A binder at this site had to meet two kinds of chemistry at once: loops that placed aromatic side chains beside acidic ones, and a helical face of mostly small or aliphatic residues. Covering the nonpolar surface risked stripping water from the neighboring charges. The target was an Activator of Hsp90 ATPase homologue 1/2-like C-terminal domain-containing protein from Actinomycetes, and the binder was a nanobody. All structures and binding effects described here came from computation rather than measurement.

Target sequence: MHVSAETVVPAPPGRVWELVTTPEGFARWYAFGGATIDLRPGGTMALRWDEHGVSAARVVDVQEGRLWSFRWEPGPGALVEISLLPAADGTDVRIVESGDLEDPGLSEMAWQSALGLLRDLALRED

Starting nanobody: EVQLVESGGGVVQPGGSLRLSCVASRIKYGLLNMAWYRQTPGNQRDWLATISLPGPKSYADSVKGRFTVSRDNAKNTVYLQMNSLRPEDTALYYCRDKVTDYWGQGTLVTVSS

Residues were numbered sequentially along each chain, not by an antibody scheme. Every substitution was made in the nanobody and compared with the working design, the best sequence up to that point.

## Design 1: P54E

P54, in CDR2, rested against target Y30 and W49. With glutamate there, predicted binding was reduced. No reliable bound arrangement emerged, so new contacts could not be assigned, but a carboxylate may have been costly to bury among these aromatic rings.

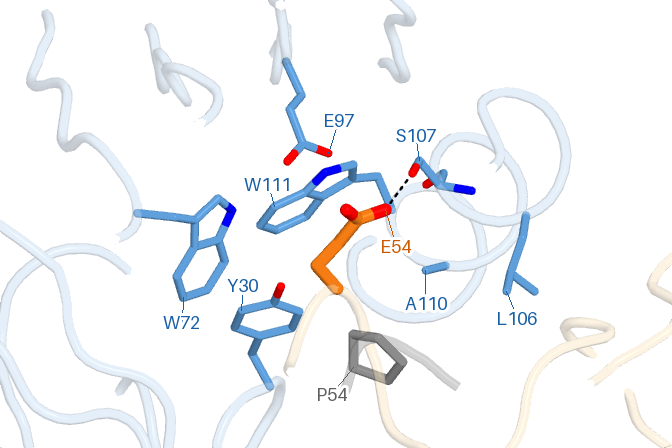
P54E is shown near target Y30, L106 and A110, with the old side chain in gray, the new one in orange and target residues in blue. Throughout, dashed lines are the polar contacts of just the one model drawn; some don't hold up in repeat predictions, and the text doesn't count them.

## Design 2: V99W

The CDR3 residue V99 touched target F32. Tryptophan left predicted binding essentially unchanged. It reached target L117 as well as F32, suggesting room for a larger side chain but little reward for filling it.

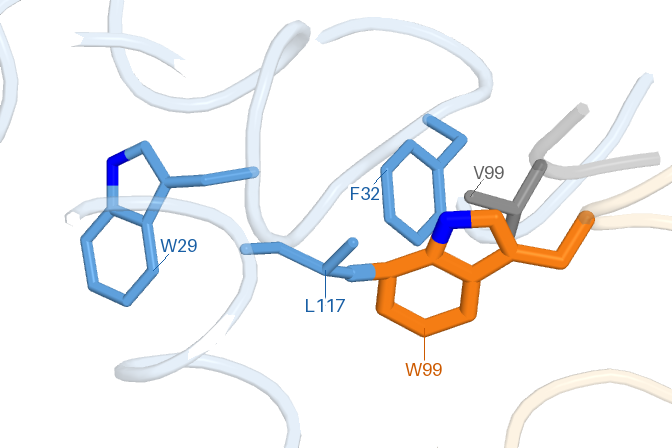
V99W is shown with target W29, F32 and L117.

## Design 3: N33S

In CDR1, N33 formed a hydrogen bond to the backbone of target W49. The substitution was computed to be about neutral. Serine kept that bond, so the two polar residues appeared to do equivalent work.

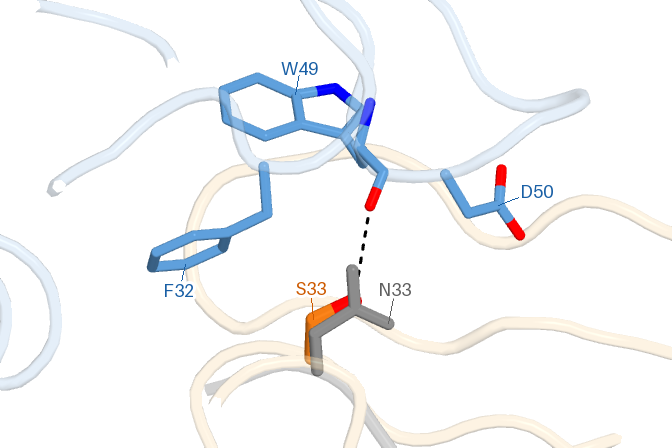
N33S is shown beside target F32, W49 and D50.

## Design 4: L53W

L53 of CDR2 lay against the target helix at L106 and A110. Enlarging it was not expected to alter affinity appreciably. Tryptophan added target S107, but nanobody L32, N33 and P56 lost contacts with target F32 or W49, which may have offset any gain.

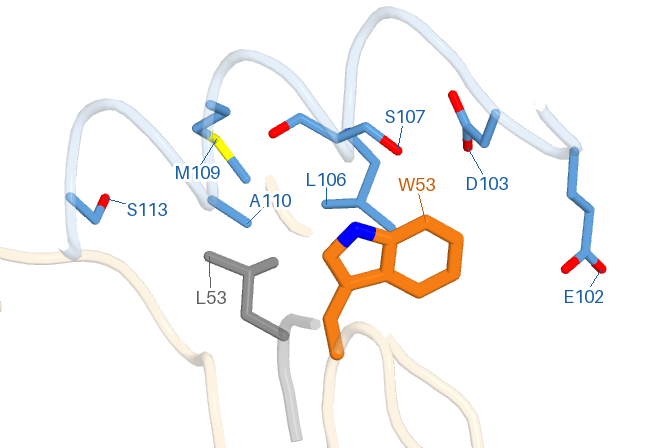
L53W is shown with target L106, S107, M109 and A110.

## Design 5: T50I

T50, in CDR2, touched target D50 and hydrogen-bonded to it. Predicted binding was about the same with isoleucine. The new residue still touched D50 but could not form the bond, and nanobody L32 lost target F32. The hydroxyl therefore seemed dispensable.

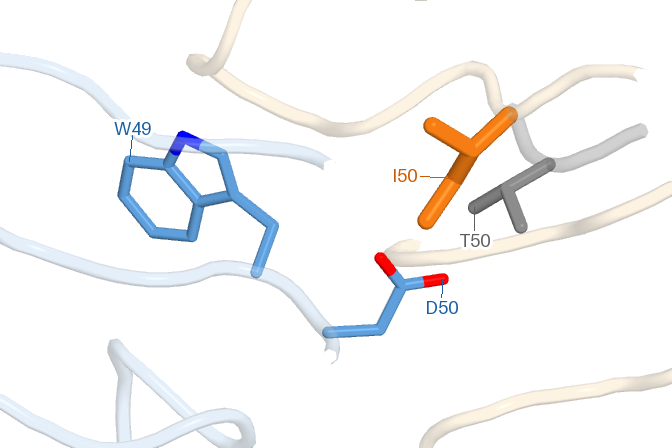
T50I is shown next to target W49 and D50.

## Design 6: L32M

The CDR1 residue L32 contacted target F32 and S113. Methionine was computed to make little difference. It additionally reached target A114 and L117, and nanobody Y29 gained a hydrogen bond to the backbone of target G116. The extra contacts did not account for the flat result.

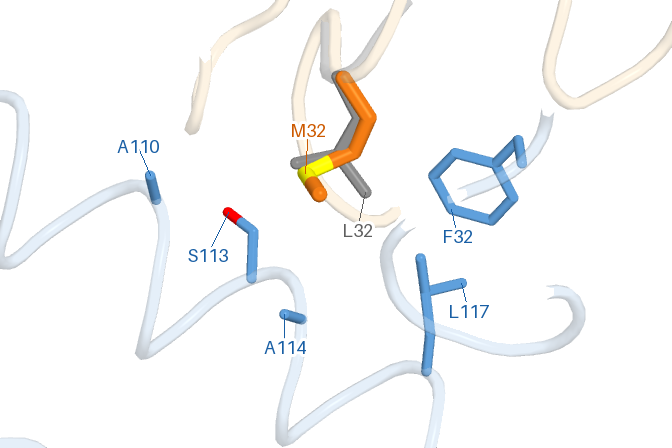
L32M is shown among target F32, S113, A114 and L117.

## Design 7: N33I

Isoleucine replaced the CDR1 asparagine that bonded to the backbone of target W49. Predicted binding was improved, and N33I entered the working design. I33 sat against target F32 and W49, although nanobody L32 lost F32. Since serine had preserved the bond without benefit, nonpolar contact with these aromatic residues was probably worth more.

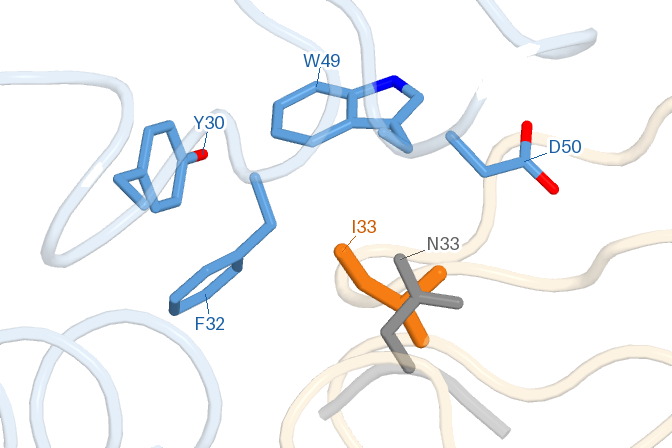
N33I is shown with target Y30, F32, W49 and D50.

## Design 8: K98E

K98, in CDR3, lay alongside target D50 and formed a salt bridge with target E51. Reversing its charge was computed to be unfavorable. The bridge disappeared and E98 sat close to D50, so attraction had likely given way to repulsion.

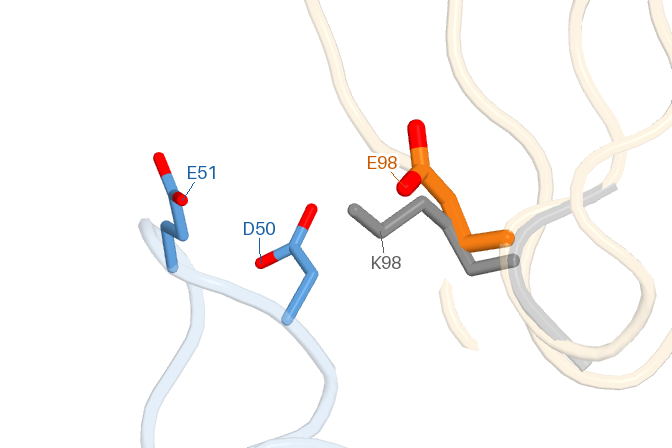
K98E is shown near target D50 and E51.

## Design 9: I33P

I33 of CDR1 contacted both target F32 and W49. Proline was expected to reduce affinity. It retained only F32, and nanobody L32 lost target S113. Being nonpolar was apparently insufficient: proline missed W49, and its ring may have constrained the loop unhelpfully.

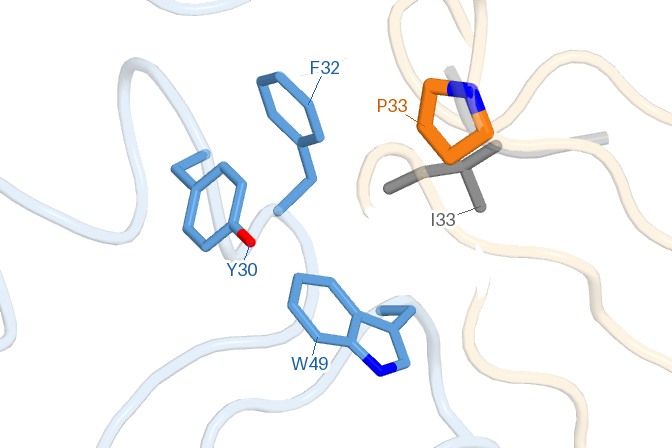
I33P is shown beside target Y30, F32 and W49.

## Design 10: P54F

In the working design, CDR2 residue P54 only grazed target Y30 and A110. Predicted binding was largely unchanged by phenylalanine. Its ring met target Y30, W49 and A110, while nanobody L32 gained target L117. Unlike glutamate, a hydrocarbon ring seemed acceptable here, though the added contact brought no advantage.

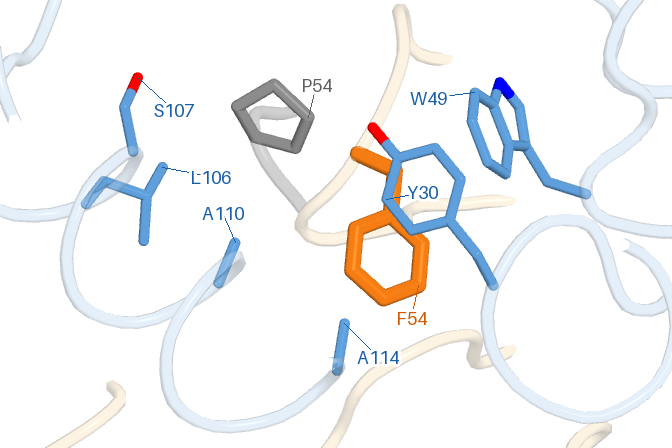
P54F is shown with target Y30, W49 and A110.

## Design 11: S58Y

S58, in CDR2, made only marginal contact with target H52 and G53. Tyrosine was expected to enhance affinity and was carried forward with N33I. Y58 lay over target G53 and V54 and hydrogen-bonded to the V54 backbone, probably exploiting surface beyond the reach of serine. Shifts elsewhere may have contributed: nanobody R96 gained a salt bridge with target E51, and nanobody L53 exchanged target L106 for Y30 and W49.

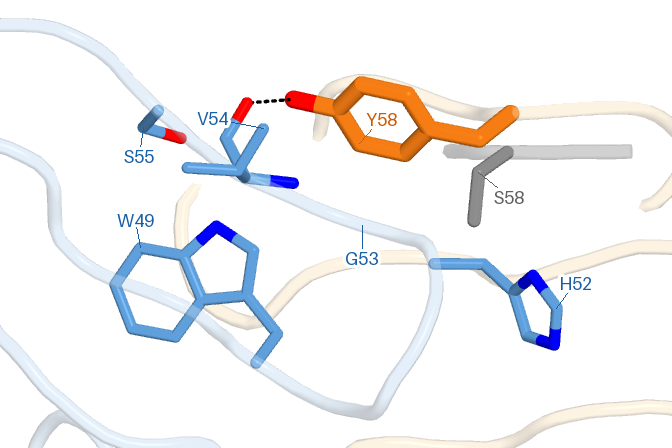
S58Y is shown along target H52, G53, V54 and S55.

## Design 12: Y58R

Y58 of CDR2 covered target G53 and V54 and bonded to the V54 backbone. With arginine, predicted binding was reduced. R58 formed a salt bridge with target D50 and touched H52 and G53, but no longer engaged V54. The nanobody also shifted, loosening its T50 and S52 from target D50 and W49 while gaining contacts elsewhere. The new charge pair apparently could not replace the fit of tyrosine.

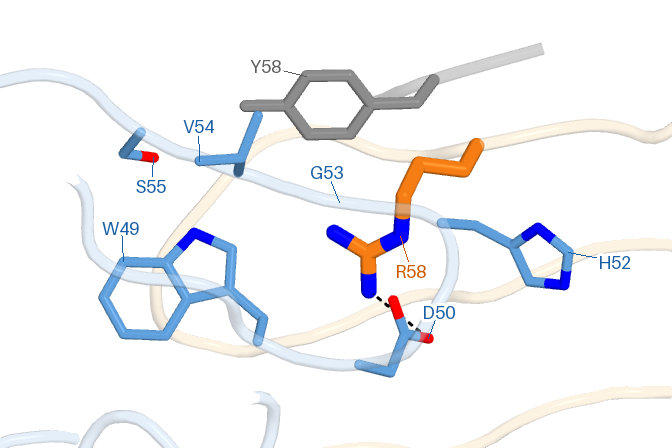
Y58R is shown with target D50, H52, G53 and V54.

## Design 13: P54Y

P54, in CDR2, now rested on target W49. Tyrosine was computed to be strongly unfavorable. It touched target Y30, W49 and A110, as phenylalanine had, while nanobody L53 traded Y30 and W49 for target M109. A poorly accommodated hydroxyl would be consistent with the glutamate result. However, phenylalanine had been tested before S58Y, so the hydroxyl could not be singled out.

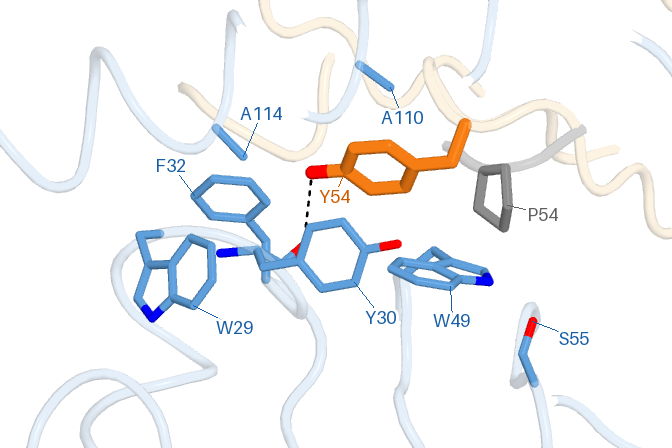
P54Y is shown among target Y30, F32, W49 and A110.

## Design 14: R96D

R96, in CDR3, formed a salt bridge with target E51. Aspartate was expected to reduce affinity. D96 found no stable partner on the target, and nanobody K98 lost a contact with target F32. As at position 98, a negative charge probably suited the acidic loop poorly.

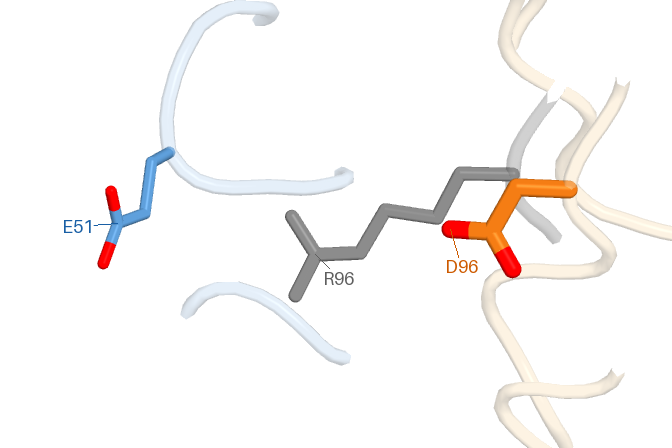
R96D is shown with target E51.

## Design 15: Y29T

The CDR1 residue Y29 lay along target G116, L117 and D120, hydrogen-bonding to D120 and, through its backbone, to target S113. Threonine sharply reduced predicted binding. T29 touched only L117, and the salt bridge between nanobody K28 and target D120 was lost. Nanobody L53 also left target Y30 and W49, and new contacts made by L53, Y58 and K98 did not compensate. The tyrosine had likely anchored CDR1 to the helix.

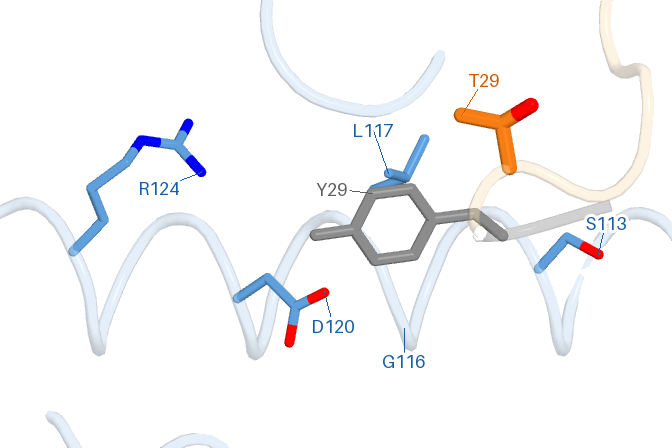
Y29T is shown against target S113, G116, L117 and D120.

## Design 16: L53A

L53 of CDR2 contacted target Y30, W49 and A110. Trimming it to alanine was computed to be favorable, and the substitution was kept. A53 touched target L106, nanobody G30 gained a backbone hydrogen bond to target S113, and nanobody L32 and P54 reached target A110 and Y30, respectively. Lost were the Y29 backbone bond to S113, the contact of nanobody N73 with target M109 and the R96 salt bridge. Bulk here seemed unnecessary, as tryptophan had also suggested, and removing it may have let neighboring residues settle better.

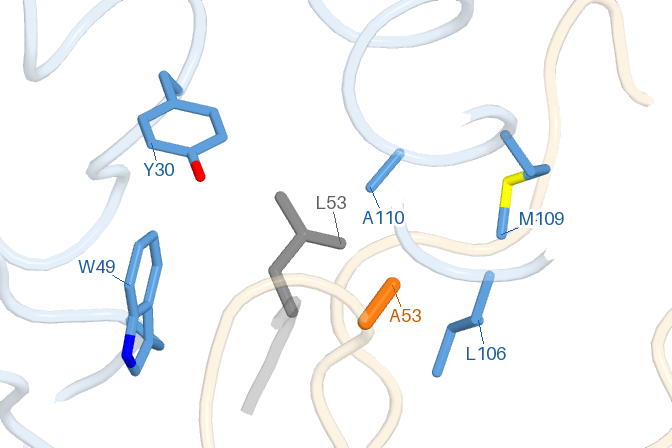
L53A is shown with target Y30, W49, L106 and A110.

## What the predictions favored

The best design overall carried N33I/L53A/S58Y. Its predicted binding was greatly improved over the start, and its interface was modelled with confidence.

Final nanobody: EVQLVESGGGVVQPGGSLRLSCVASRIKYGLLIMAWYRQTPGNQRDWLATISAPGPKYYADSVKGRFTVSRDNAKNTVYLQMNSLRPEDTALYYCRDKVTDYWGQGTLVTVSS

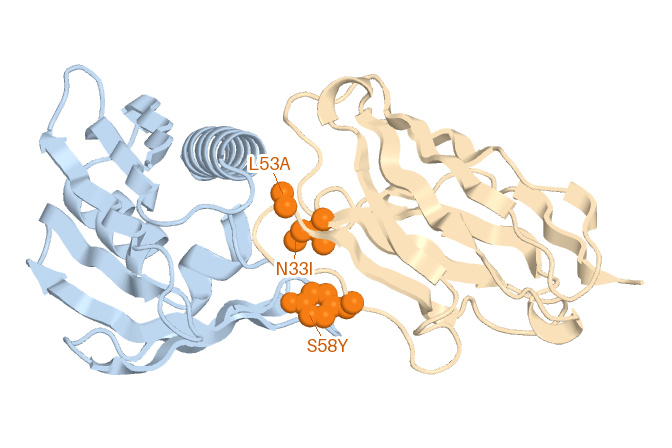
The final complex is shown with the target in pale blue, the nanobody in pale orange and the side chains that differ from the start as orange spheres.

On the target helix, the predictions favored tyrosine at nanobody position 29, spanning target S113 to D120, with K28 paired to D120 beside it. They favored a branched hydrophobic residue at nanobody position 33 against target F32 and W49, a small one at 53 near target L106, and tyrosine at 58 to cover target G53 and bond to the V54 backbone. Proline remained suitable at 54, against target Y30 and W49. Facing target D50 and E51, basic residues at nanobody positions 96 and 98 were preferred to acidic ones, although only K98 kept its salt bridge in the final model.

Larger or more hydrophobic side chains at nanobody positions 32, 50 and 99 brought no predicted gain, even when they touched more of the target. The substitutions to avoid, according to the predictions, were threonine at 29, proline at 33, glutamate or tyrosine at 54, arginine at 58, and a negative charge at 96 or 98.